The target is a bacterial Peptidase S24.

Target sequence: MTRHIDRIRLKNLARLVAEAGSVSELARRAAVSGSNLSHVRAGTPYASGSPRRMGDRLAAKIERAMGKPPGWMNEEHPVEHGPFPPGTGQPVLSWVRAGDWTEARELPANTERLHCPEPCGPGTFVLKVAGESMAPAFPEGDYIFVDPDVPAEHGSYVVVRRADDGAATFKQLVVENGRRYLKAANPAWPEPIVEAEADTAVCGVVVFQGRPTRAPR

Starting minibinder: MKVEVVAGYEYRIFGPDKLAAVLSLLDYFIELYAPDGPLSYPNPEELADLFRKDEFTETLLVPLDEDERLRVDMTKKDGVVDVTFELERLR

All structures and binding outcomes here are predictions from a modeled interface, not measurements.

The first design made the change I13→L in the binder's first strand, where isoleucine rested against target F208. Predicted binding was reduced relative to the start. Leucine still reached F208, but two salt bridges elsewhere disappeared. The β-branched isoleucine may suit this strand better.

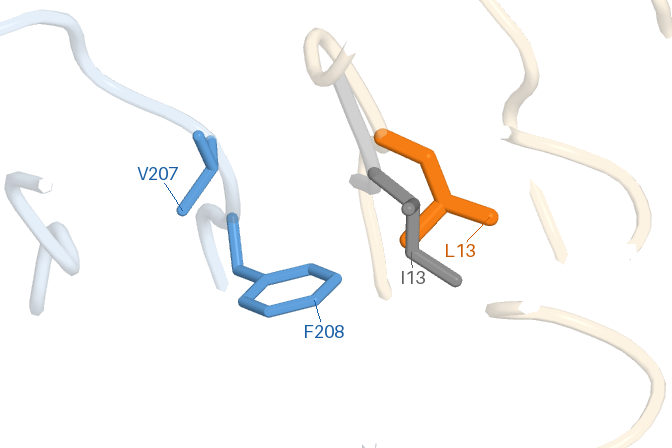
I13→L beside target V207 and F208, with the old side chain gray, the new one orange and target residues blue. Here and below, any dashes link polar atoms that lie close in one sampled model; the description keeps to bonds found in a majority of the models.

Next came Y28→I in the binder's first helix, replacing a ring that lay against target P85 and H115. This was expected to hurt. Isoleucine touched target P83 instead, and was probably too short to cover the same surface.

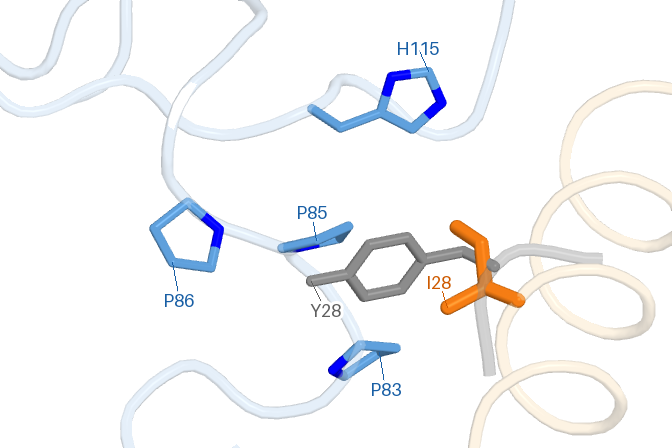
Y28→I with target P83, P85, P86 and H115.

G15→T changed a loop glycine whose backbone hydrogen-bonded to that of target V207. Predicted binding improved, making this the current lead. Threonine kept the bond and added packing against V207, while binder Y28 gained a hydrogen bond to the backbone of target G82. A small side chain likely covered nonpolar surface that glycine had left bare.

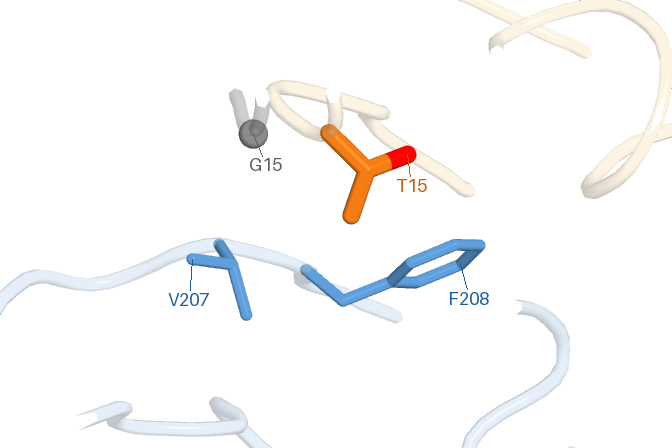
G15→T with target V207 and F208.

Next door, F14→M replaced a ring that contacted target Y157, V206 and V207. Predicted binding fell. Methionine kept the backbone bond to V207 and touched target V206, V207 and F208, but lost Y157, suggesting that the contact between aromatic rings mattered.

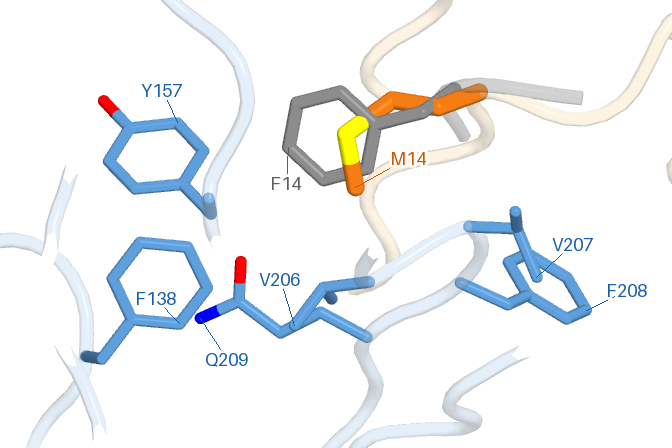
F14→M with target F138, Y157 and V206 through Q209.

E10→Q neutralized a first-strand glutamate that formed a salt bridge and a backbone hydrogen bond with target R211 and also touched T213. Predicted binding was essentially unchanged, so the current lead stayed. Glutamine preserved the backbone pairing and hydrogen-bonded to R211, apparently an adequate substitute for the charge pair.

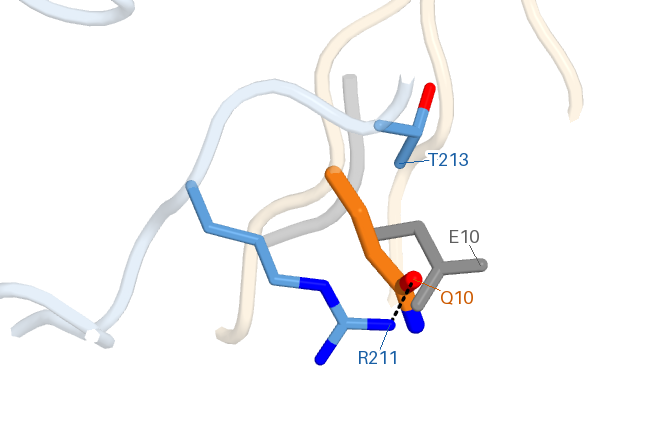
E10→Q with target R211 and T213.

The next design combined A20→K and L32→R in the helix. Binder A20 only grazed target P117 and E118, while L32 leaned on target H81. Together they reduced predicted binding. The lysine stayed peripheral and the arginine still met H81, but binder Y9 lost its packing and hydrogen bond there. That disturbance may explain the loss, though neither change can be blamed alone.

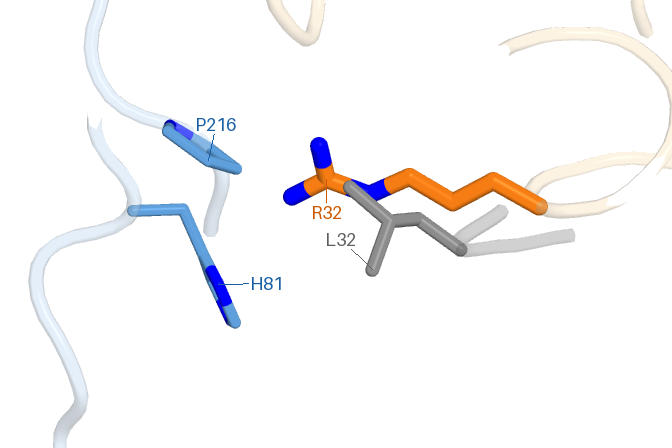
L32→R with target H81 and P216.

R12→V and A21→Y were then tried together. In the strand, binder R12 lay against target Q209 and paired with its backbone; in the helix, A21 touched target F208. Predicted binding was greatly reduced, and the binder could not be placed reliably, leaving no new contacts to read. Tyrosine may have been too bulky for the space by F208, but losing the arginine could also be responsible.

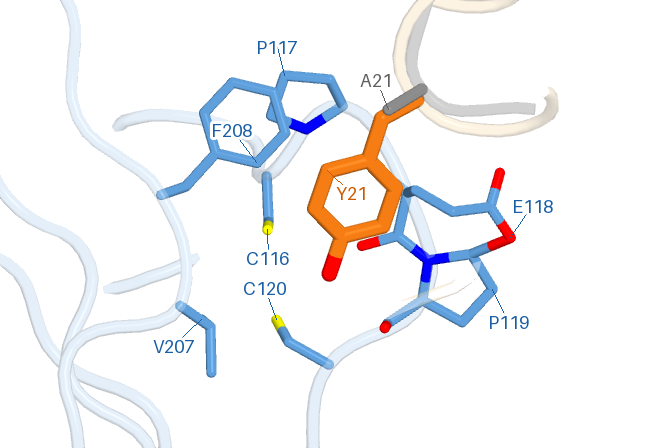
A21→Y laid onto the earlier pose, with target C116 through C120, V207 and F208.

Another design changed the same residues facing target Q209 and F208, using R12→N and A21→E. This pair was also expected to hurt badly, and again the binding geometry was uncertain. A charge beside a hydrophobic ring could be costly, but both designs removed R12 and enlarged residue 21, so the effects cannot be separated.

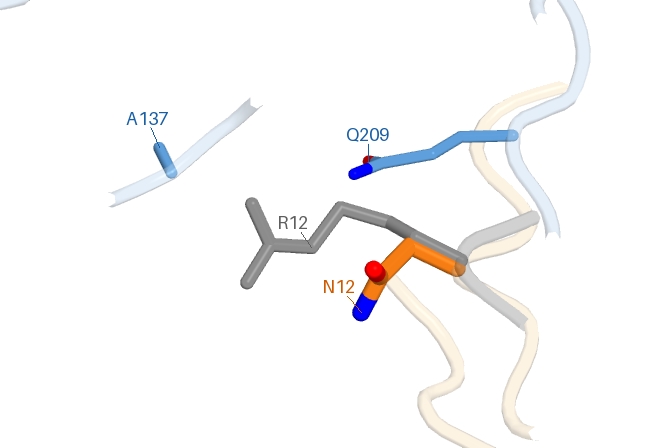
R12→N laid onto the earlier pose, with target A137 and Q209.

Y33→R replaced a helix tyrosine that sat against target H81. The change reduced predicted binding. Arginine gave up that contact and ended up near target K11, where repulsion between positive charges plausibly outweighed the new salt bridges from binder D65 and E66.

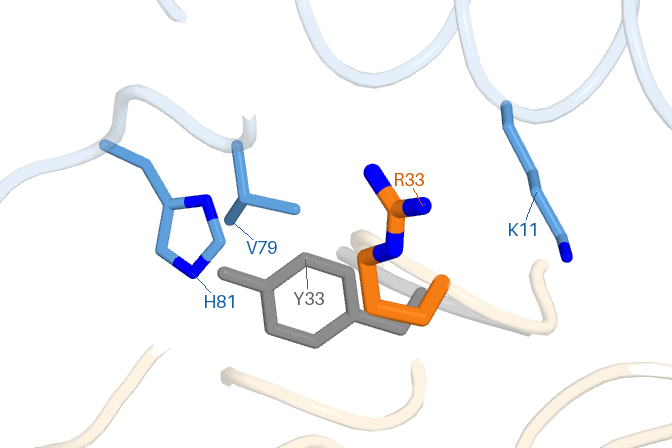
Y33→R with target K11, V79 and H81, the old binder laid onto the new pose.

V6→F was paired with a repeat of F14→M. Binder V6, in the first strand, merely brushed target A215, while F14 contacted target Y157, V206 and V207. Predicted binding dropped. The new phenylalanine found no steady partner, methionine again missed Y157, and binder Y9 and Y33 lost hold of target H81. The result was consistent with F14→M alone, with no evident rescue from position 6.

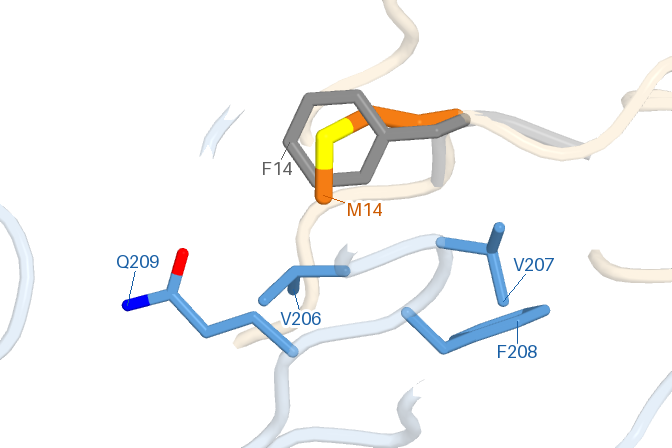
F14→M with target V206 through Q209, the old binder laid onto the new pose.

E10→Y returned to the glutamate that was salt-bridged to target R211. Predicted binding improved greatly, and this design, carrying T15 and Y10, became the current lead. Tyrosine kept the backbone bond and lay against R211, although binder T15 lost its backbone bond to target V207. An aromatic ring can stack on arginine in a cation–π interaction, which might explain why tyrosine helped where glutamine made little difference. The contacts alone do not account for the size of the gain.

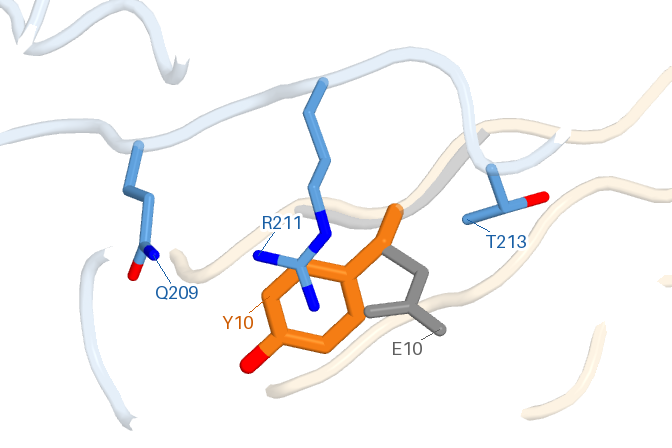
E10→Y with target Q209, R211 and T213, the old binder laid onto the new pose.

D17→H changed a loop aspartate that touched target E118, another negative residue. Predicted binding stayed about the same, and the change was not kept. Histidine still touched E118 without the like-charge pairing, so that repulsion had perhaps cost little.

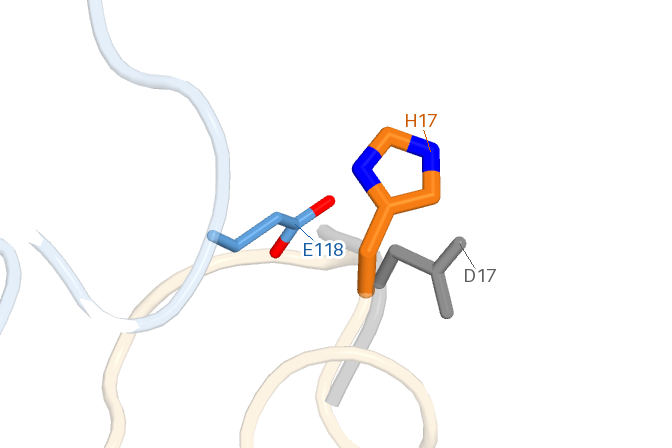
D17→H with target E118.

A20→L and R91→L altered two marginal positions: A20 skimmed target P117 and E118, and the binder's terminal R91 hardly reached target E76. Predicted binding was effectively unchanged, leaving the current lead in place. L20 remained at the fringe and L91 had no stable contact, so the added hydrophobic surface probably had little to bury against.

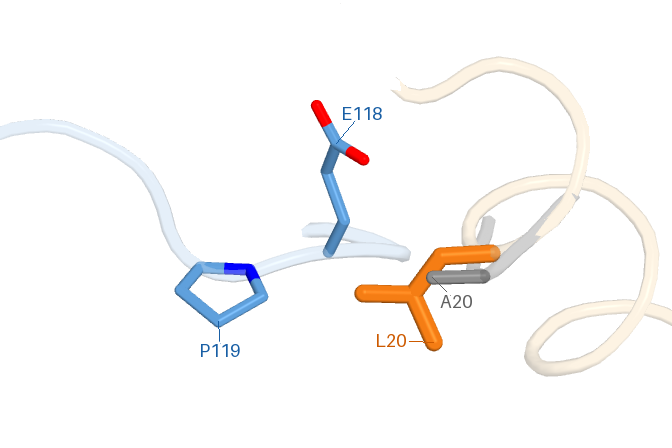
A20→L with target E118 and P119.

A20→K then reappeared alongside F29→L in the same helix. Both old residues made only glancing contacts, A20 with target P117 and E118, and F29 with target P83. The pair was expected to help, and both changes entered the current lead. Lysine scarcely touched E118, but leucine settled against target P83 and F84 as the binder shifted. Binder Y9, Y11 and F14 gained contacts with target F84, P117 and F138, respectively, while Y9 and Y11 lost some hydrogen bonds. Better nonpolar packing seems to have outweighed those losses.

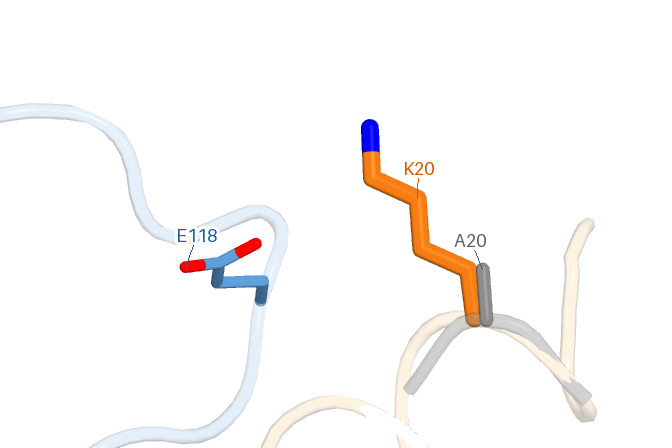
A20→K with target E118, the old binder laid onto the new pose.

L29→F restored phenylalanine in place of the leucine touching target P83 and F84, while keeping K20. Predicted binding was reduced. The ring met target P85 instead, and binder L32 lost its own contact with that proline. This reversal isolated a benefit from L29, probably because the smaller side chain fits the target loop better. Whether K20 added anything remained unclear.

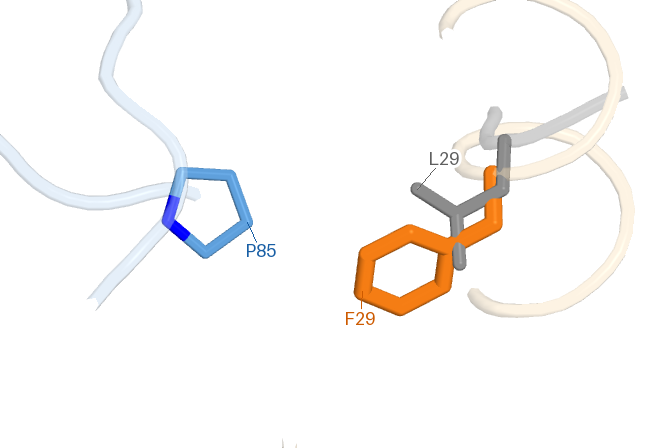
L29→F with target P85, the old binder laid onto the new pose.

The best design overall carried E10→Y, G15→T, A20→K and F29→L. Its predicted binding was greatly improved over the start, and its interface was modeled with confidence.

Final sequence: MKVEVVAGYYYRIFTPDKLKAVLSLLDYLIELYAPDGPLSYPNPEELADLFRKDEFTETLLVPLDEDERLRVDMTKKDGVVDVTFELERLR

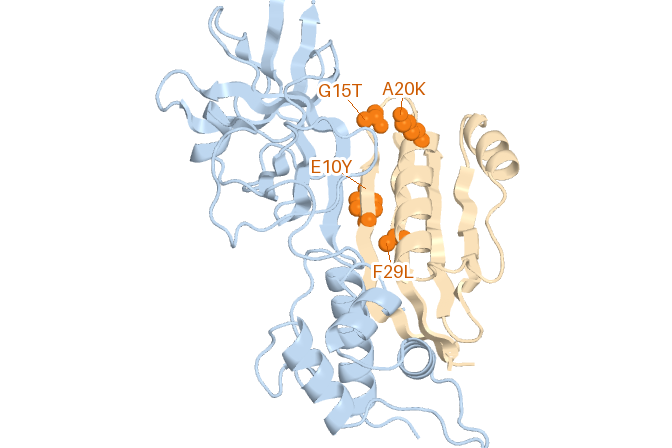
The final complex, with the target pale blue, the binder pale orange and side chains that differ from the start as orange spheres.

For this target, the predictions favor a binder strand and adjoining loop that pair backbone to backbone with the target, joining binder residues 8, 10, 12 and 14 to target T213, R211, Q209 and V207. Along that stretch, they prefer tyrosine at 10 against target R211, isoleucine over leucine at 13 against F208, an aromatic ring at 14 reaching Y157, and threonine over glycine at 15 beside V207. On the binder helix, they favor Y28, the compact L29 and Y33 over the target's P83–P85 loop.

Binder R12 and A21 are safest left alone, since replacing them together caused the largest predicted losses, and L32 is worth keeping on weaker evidence. The predictions argue against giving up the rings at 14 and 28 or putting a positive charge at 33 near target K11. They showed little to gain from removing the charge at 17 or adding hydrophobic residues at the fringe.